Side-chain changes in a minibinder against a flavin reductase-like protein

The binder covers a surface where a helix bearing an exposed tryptophan runs beside nonpolar strand and loop residues, with arginines and lysines around the rim. This surface belongs to a flavin reductase-like domain-containing protein from Alphaproteobacteria, and the binder is a helical miniprotein of 72 residues.

Target sequence: MEHVVCDPRLLRNAFGRFATGVTVVTTGTADGPVAITANSFSSVSLDPPLVLWSIGRHSRRFEAFANSAHYAIHVLAEDQIDLCWRFSKSGTDFADLDLSWSEHGVPLLPRALARFECSVADRFPAGDHMILLGRVLELQTQEGLPLLFAGGKSRAQEAS

Starting binder: MSEREQIKELLKDEDDREYFKEVIKRYLEGNEPEDEDGDVEFMIMYIMYKVPDLDEDEMEDFLKKMLAIINQ

This is the structural model for those sequences.
């Protein structure tokens, strides 16, 4: 019996009150590239340069990220809702994307507001998720407005 | 655009239709395993982006209508 929260829907609703950006996280595997749409990104440290995100232990994509030493986090722009949907729906639908590849075999999407190429610094079991702490090896940024996630909503920012 | 036309537009791609079917069922049943990879929440976000006049309070009824059309 849960002493604080009895209904996971209530907890998910409460989580959704905290607005986040949206990311696509990618890694390379022996069976090809894998990606996942996620909103669990957080900055951690400037020195050393650390970020984190988390993946569900029951995700069909869990083993791809749990077993990889490198990955890339792509912060999505407001006009990338279709990319968000693509990798929410499928972890392997890279057809017709103009990929490049890191020196560690990580697939890189061609456009993102920020792209963090990471090595795994540590992994932490966290209930039904695993937290991946990443050390940033390479960083690129581009101009634009972020794709926002708030309570299950996508919010394009108004043009200024 | 009418609600029915909005639903038809969302469902025009067959792969999307099958994915919507699976995820909407999980949402509506309420006793499915934990939402894998945030599928339900990203689906809701995508729908609200494509149907910007849809209020959060109307989402459950909208999803029921989508599922009914998928199952025809």
């Amino acid at each position: 019996m849960e002493h604080v929260v009895c209904d996971p829907r209530l907890l998910r609703n409460a989580f959704g009150r905290f607005a986040t950006g949206v990311t696509v996280v990618t890694t390379g595997t022996a069976d090809g590239p894998v990606a996942i749409t996620a909103n669990s990104f957080s900055s951690v440290s400037l020195d050393p340069p650390l970020v984190l995100w988390s993946i569900g232990r029951h995700s069909r994509r869990f083993e791809a990220f749990a077993n990889s030493a490198h990955y890339a986090i792509h912060v999505l722009a407001e006009d990338q809702i279709d990319l968000c949907w693509r990798f929410s729906k499928s972890g392997t639908d890279f057809a017709d994307l103009d990929l490049s590849w890191s020196e560690h075999g990580v697939p890189l999407l061609p456009r993102a507001l920020a792209r963090f190429e990471c090595s795994v610094a540590d992994r932490f079991p966290a209930g039904d998720h695993m937290i991946l702490l990443g050390r940033v090896l390479e960083l690129q940024t581009q101009e634009g407005l972020p794709l926002l996630f708030a309570g299950g909503k996508s919010r394009a920012q108004e043009a200024s | 655009m009418s609600e029915r036309e909005q639903i038809k537009e969302l469902l025009k791609d067959e792969d999307d239709r099958e994915y919507f079917k699976e995820v909407i069922k999980r949402y509506l049943e309420g006793n499915e395993p934990e939402d894998e990879d945030g599928d339900v929440e990203f689906m809701i976000m995508y729908i609200m982006y494509k149907v910007p006049d849809l209020d959060e309070d109307e989402m459950e009824d909208f999803l029921k209508k989508m599922l009914a059309i998928i199952n025809q």

All structures and outcomes here are computed predictions, untested by experiment. Each design changes the template, meaning the best binder so far, and its changes carry forward only if it ranks better.

1. M45L changes a methionine in the binder's third helix that rests against target Val22 and Phe149. The modelled interface improves, and this design becomes the template. Leu45 meets target Ile81 and Leu147 instead, suggesting that a compact, branched side chain suits this nonpolar patch.

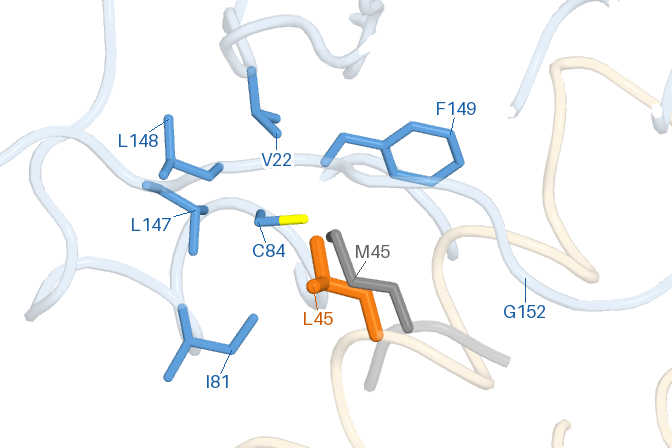
M45L, with the old side chain in gray, the new in orange, and target residues including Ile81, Leu147 and Phe149 in blue. The close-ups each come from a single predicted structure, whose polar contacts are dashed; the discussion ignores those that don't recur across predictions.

2. E29Q+D37Q+Y46R replaces Glu29, which grazes target Arg155; Asp37, which hydrogen-bonds to target Ser59; and Tyr46, which covers target Ile81 and Trp85. Predicted affinity decreases sharply. The binder shifts, Gln37 loses the hydrogen bond, and Arg46 leaves Ile81 to pair with target Asp82 in place of binder Lys50. Putting a charge on a nonpolar patch may be costly, though no change is isolated.

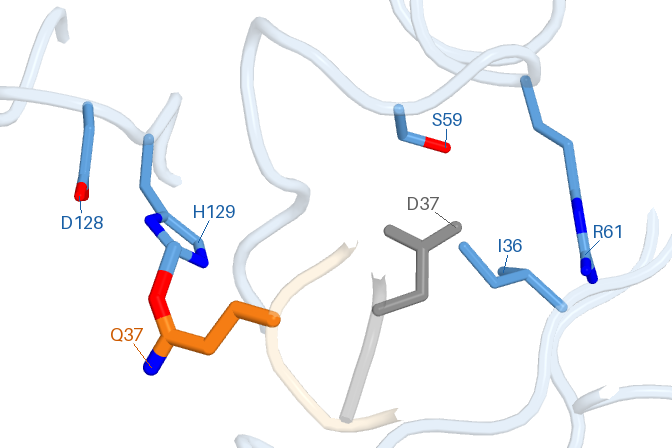
D37Q with target Ile36, Ser59, Arg61 and His129.

3. D57E lengthens an aspartate that only just reaches target Lys153. The ranking is essentially unchanged. Glu57 finds no lasting partner, so the original contact probably matters little.

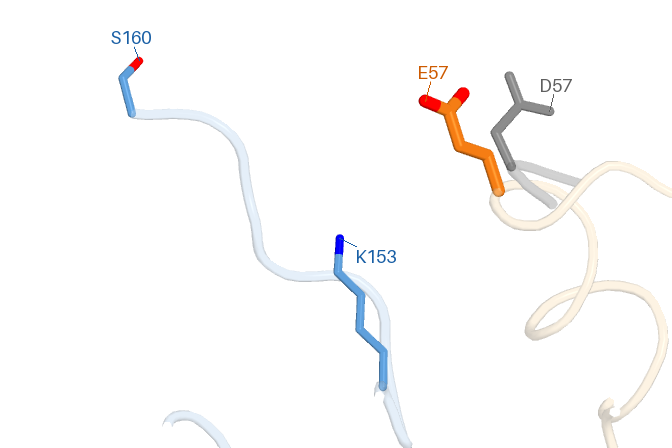
D57E with target Lys153 and Ser160.

4. E41Q+F42T+Y46L alters the third helix, where Glu41 touches target Arg12 and Phe149, Tyr46 covers target Ile81 and Trp85, and Phe42 nestles among target Val22, Thr37, Ala38, Cys84, Ser88 and Phe149. The design ranks far worse. In a shifted pose, Gln41 and Leu46 keep their partners, but Thr42 reaches only target Cys84, Trp85 and Ser88. An underfilled pocket plausibly contributes.

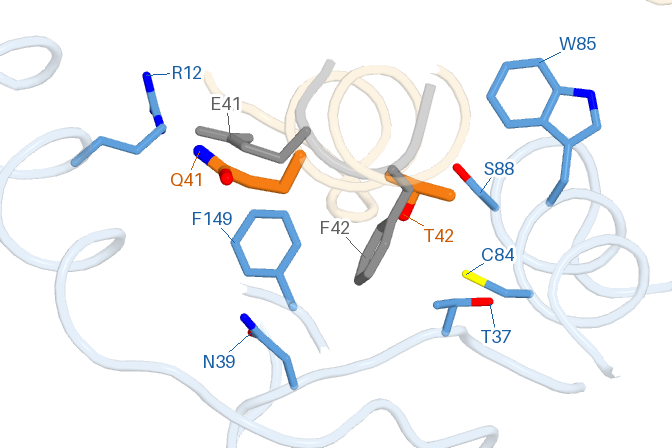
F42T and E41Q with target Arg12, Cys84, Trp85, Ser88 and Phe149.

5. Y27G removes a second-helix ring lying against target Arg155. Predicted affinity holds about level. Gly27 makes no persistent contact, which suggests that this rim packing is dispensable.

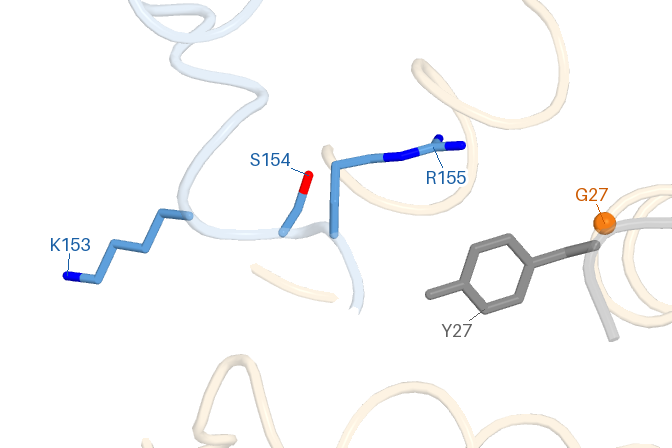
Y27G with target Lys153, Ser154 and Arg155.

6. E32W replaces a loop glutamate that brushes target Arg9 and Arg12. The design ranks about the same. Trp32 lies against Arg12, perhaps too exposed to add much.

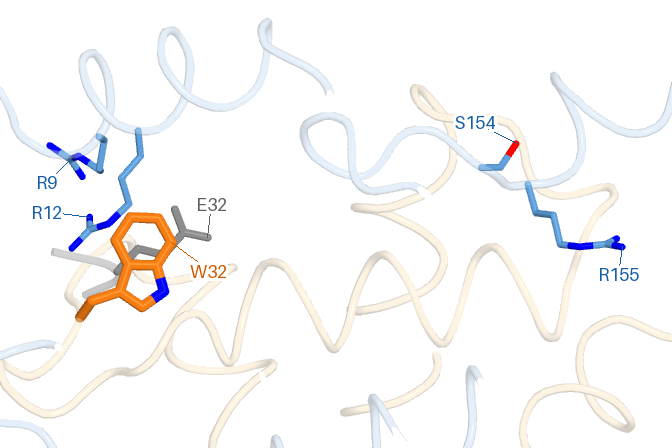
E32W with target Arg9 and Arg12.

7. E34K+Y49H+E56D changes Glu34, which lacks a stable partner; Tyr49, which touches target Glu78, Ile81 and Leu147; and Glu56, which skims target Lys153. Predicted binding hardly changes. The binder shifts, Lys34 meets target His58, Asp56 hydrogen-bonds to the backbone of target Ser154, and His49 retains Ile81 and Leu147. The smaller ring appears adequate.

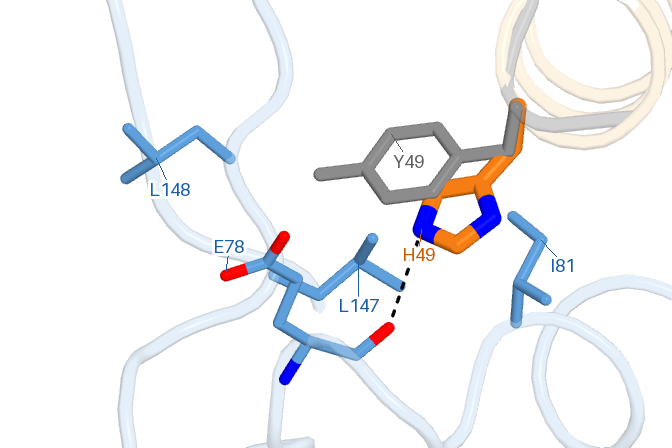
Y49H with target Glu78, Ile81 and Leu147.

8. Y27F+E29Y+F42M changes two neighbours of target Arg155 along with the pocket residue Phe42. The modelled interface deteriorates. Neither Phe27 nor Tyr29 holds the target, while Met42 gains target Asn39 but loses Val22, Ala38 and Cys84. Since position 27 tolerates even glycine, the loss of the rigid Phe42 ring is a likelier cause.

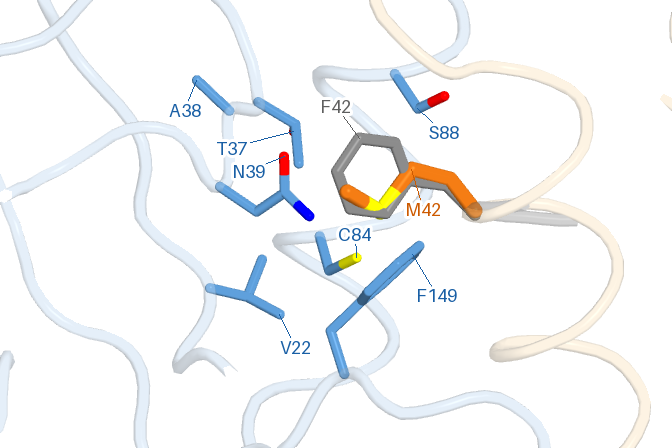
F42M with target Val22, Ala38, Asn39 and Cys84.

9. D35L replaces a loop aspartate in faint contact with target Arg12. The ranking stays about level. As the pose moves, Leu35 grazes target His58, binder Asp37 releases target Ile36 and Ser59, and binder Glu36 engages target Ser59 and Arg61. One loop acid may be substituting for another.

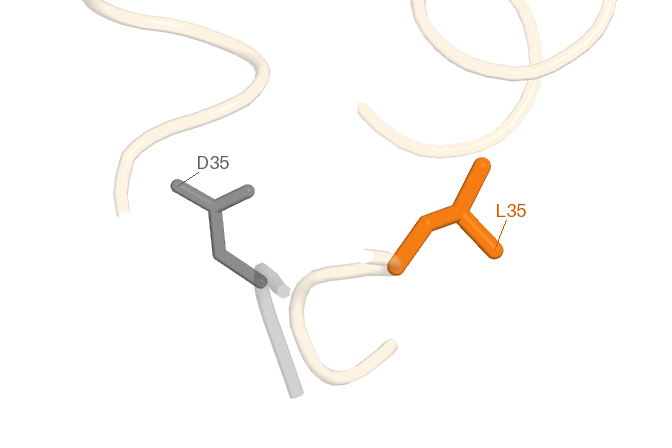
D35L, with the old binder overlaid on the new pose and no target residue close enough to draw.

10. Y19M+E32W+E41L revisits Glu32 and Glu41, both near target Arg12, and replaces Tyr19, which contacts target Trp85 and Lys89 and hydrogen-bonds to the Ser88 backbone. The combination is predicted to weaken binding. The pose shifts, and the Trp32 backbone bonds to Arg12. Met19 and Leu41 preserve their packing, so the missing tyrosine hydroxyl or Glu41 charge may be responsible.

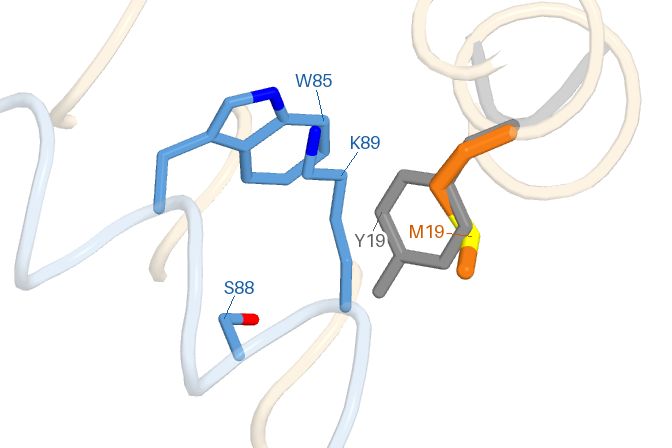
Y19M with target Trp85, Ser88 and Lys89.

11. E29N+E36Q+V40I alters glutamates that lightly touch target Arg155 and Arg60, respectively, and a valine with no regular target contact. Predicted affinity is much the same. None of the replacements engages the target steadily, consistent with peripheral roles.

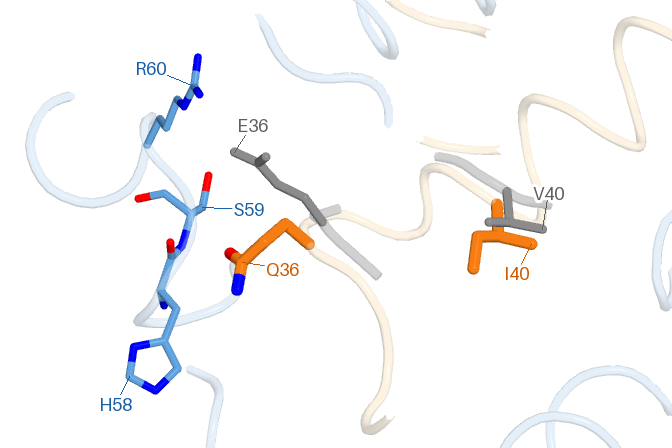
E36Q and V40I with target His58, Ser59 and Arg60.

12. D16E+D57N+E60F changes Asp16, which hydrogen-bonds to target Trp85 and forms a salt bridge with Lys89, plus two fourth-helix acids grazing target Lys153 and Arg155. The design roughly ties with the template. Asn57 and Phe60 lack stable partners, while Glu16 keeps both polar links, so either acid seems to serve.

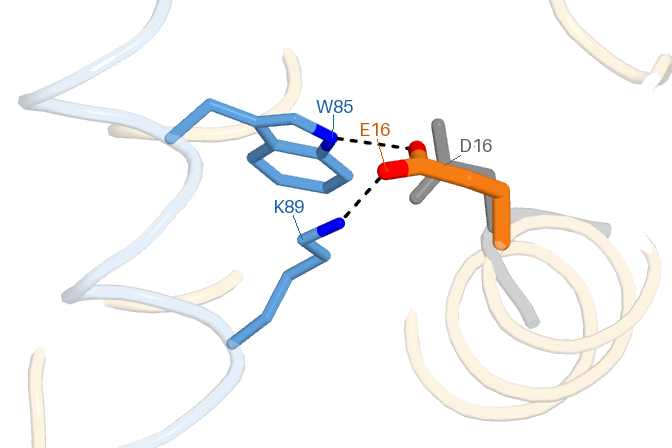
D16E with target Trp85 and Lys89.

13. D16L puts a nonpolar side chain in place of that same partner of target Trp85 and Lys89. It ranks far worse. No reliable bound arrangement emerges, so new contacts cannot be read. Leucine can form neither polar link, suggesting that the carboxylate anchors the second helix.

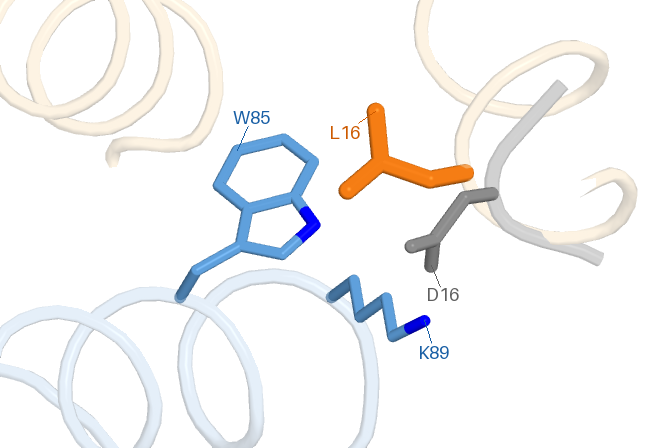
D16L with target Trp85 and Lys89.

14. D16K+Y19W+L28Q changes two partners of target Trp85 and Lys89, along with Leu28, whose backbone bonds to target Arg155. Predicted affinity decreases. The binder shifts, and although Lys16 and Trp19 still touch Trp85, all three positions lose their polar links. Binder Phe20 and Met43 also leave Trp85. Repulsion between Lys16 and target Lys89 may contribute.

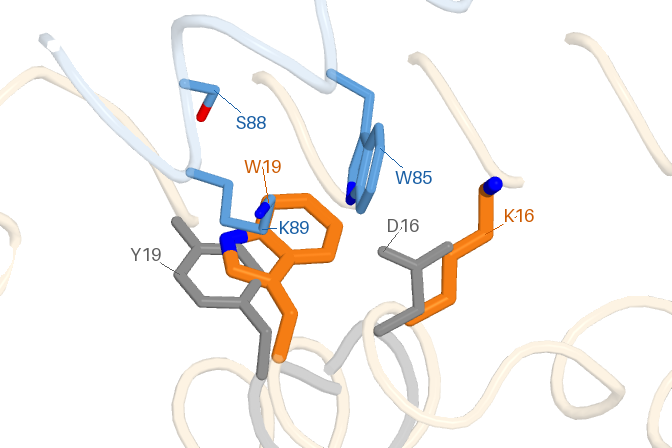
Y19W and D16K with target Trp85, Ser88 and Lys89.

15. Y27D+E41L+D57Q replaces Tyr27 on target Arg155, Glu41 on target Arg12 and Phe149, and Asp57 near target Lys153. The modelled interface deteriorates. Asp27 grazes target Arg9, Gln57 has no firm contact, and Leu41 keeps the same neighbours. Positions 27 and 57 tolerate other changes, so suspicion falls on the lost charge beside Arg12.

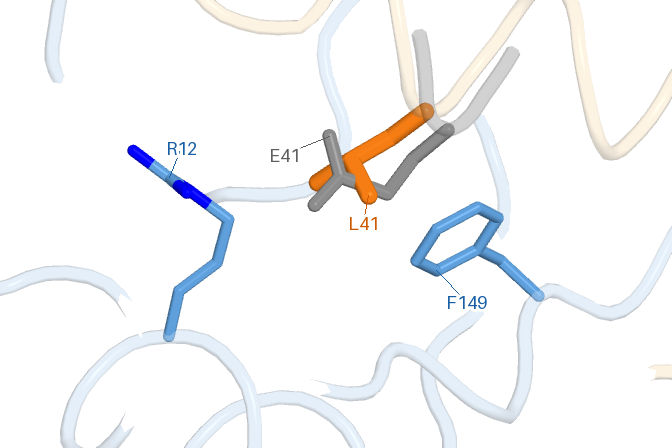
E41L with target Arg12 and Phe149.

16. E29D shortens the glutamate that skims target Arg155. Little happens to predicted binding. Asp29 has no lasting contact, and in a shifted pose binder Phe42 reaches target Asn39 and binder Leu45 reaches target Phe149. These additions apparently bring no net benefit.

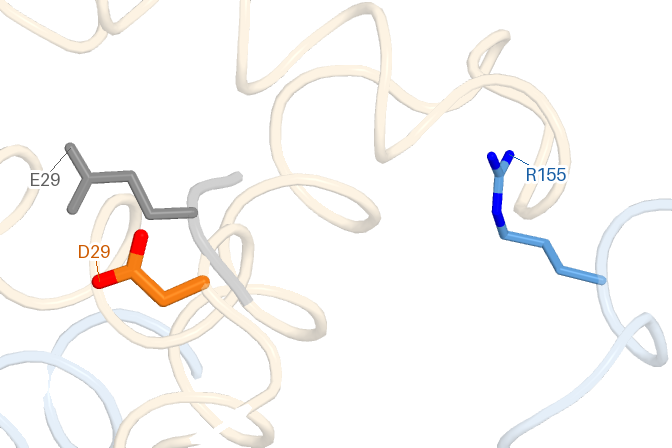
E29D with target Arg155.

17. E32P+I44F+Y49H changes Glu32, loosely touching target Arg9 and Arg12; Ile44, without a stable target partner; and Tyr49, against target Glu78, Ile81 and Leu147. Predicted affinity increases, and all three changes enter the template. Pro32 and Phe44 make no sustained target contact, His49 keeps only Ile81, and binder Tyr19 gains packing and another hydrogen bond with target Ser88. The new residues' contacts do not explain the gain, though a stiffer loop or altered internal packing might.

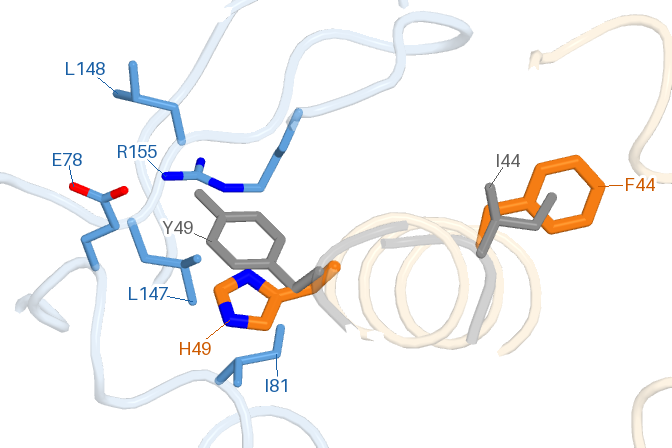
Y49H and I44F with target Glu78, Ile81, Leu147 and Arg155.

18. K8E reverses a first-helix charge that has no steady target partner. The design ranks about level with the new template. Glu8 is equally unengaged, which probably explains the indifference.

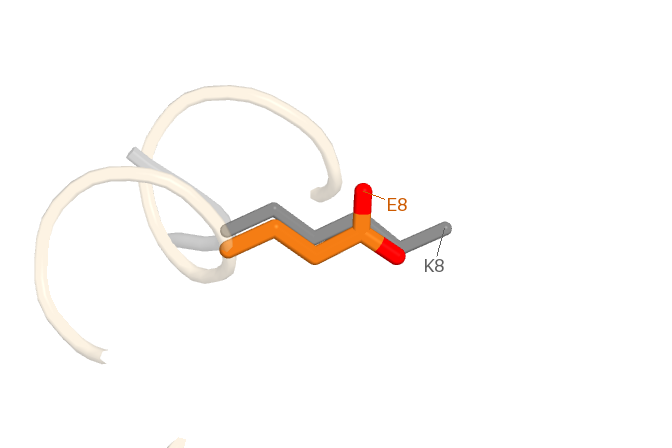
K8E, with no target residue near enough to draw.

The best binder overall is design 17, which carries E32P+I44F+M45L+Y49H, ranks better than the start and has a confidently predicted interface.

Final binder: MSEREQIKELLKDEDDREYFKEVIKRYLEGNPPEDEDGDVEFMFLYIMHKVPDLDEDEMEDFLKKMLAIINQ

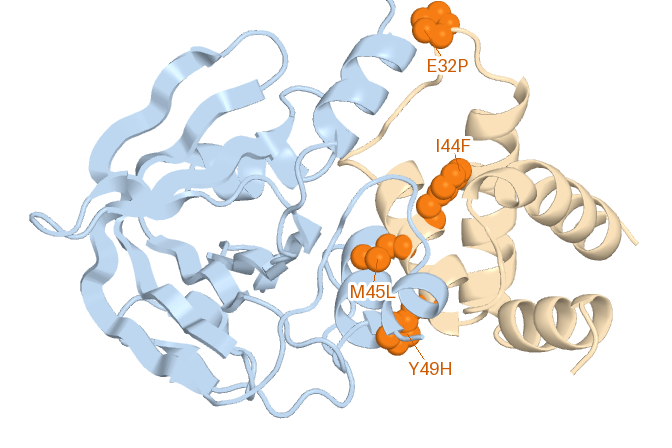
The final complex, with the target in pale blue, the binder in pale orange and side chains that differ from the start as orange spheres.

The predictions favor a binder that surrounds target Trp85. On the second helix, that means an acid at position 16 to link target Trp85 and Lys89, with Tyr19 bonding to target Ser88 and Phe20 packing alongside. On the third, they favor Phe42 in the pocket by target Val22 and Cys84, Leu45 against target Ile81 and Leu147, Tyr46 across target Ile81 and Trp85, and Glu41 beside target Arg12. Of these positions, only 16 and 45 are tested singly, and Pro32, Phe44 and His49 are favored only as a set.

The predictions argue against a nonpolar or positive residue at binder position 16 and, less directly, against replacing Tyr19, neutralizing Glu41 or removing the rings at 42 and 46. Extra contacts at the rim bring little predicted gain by themselves.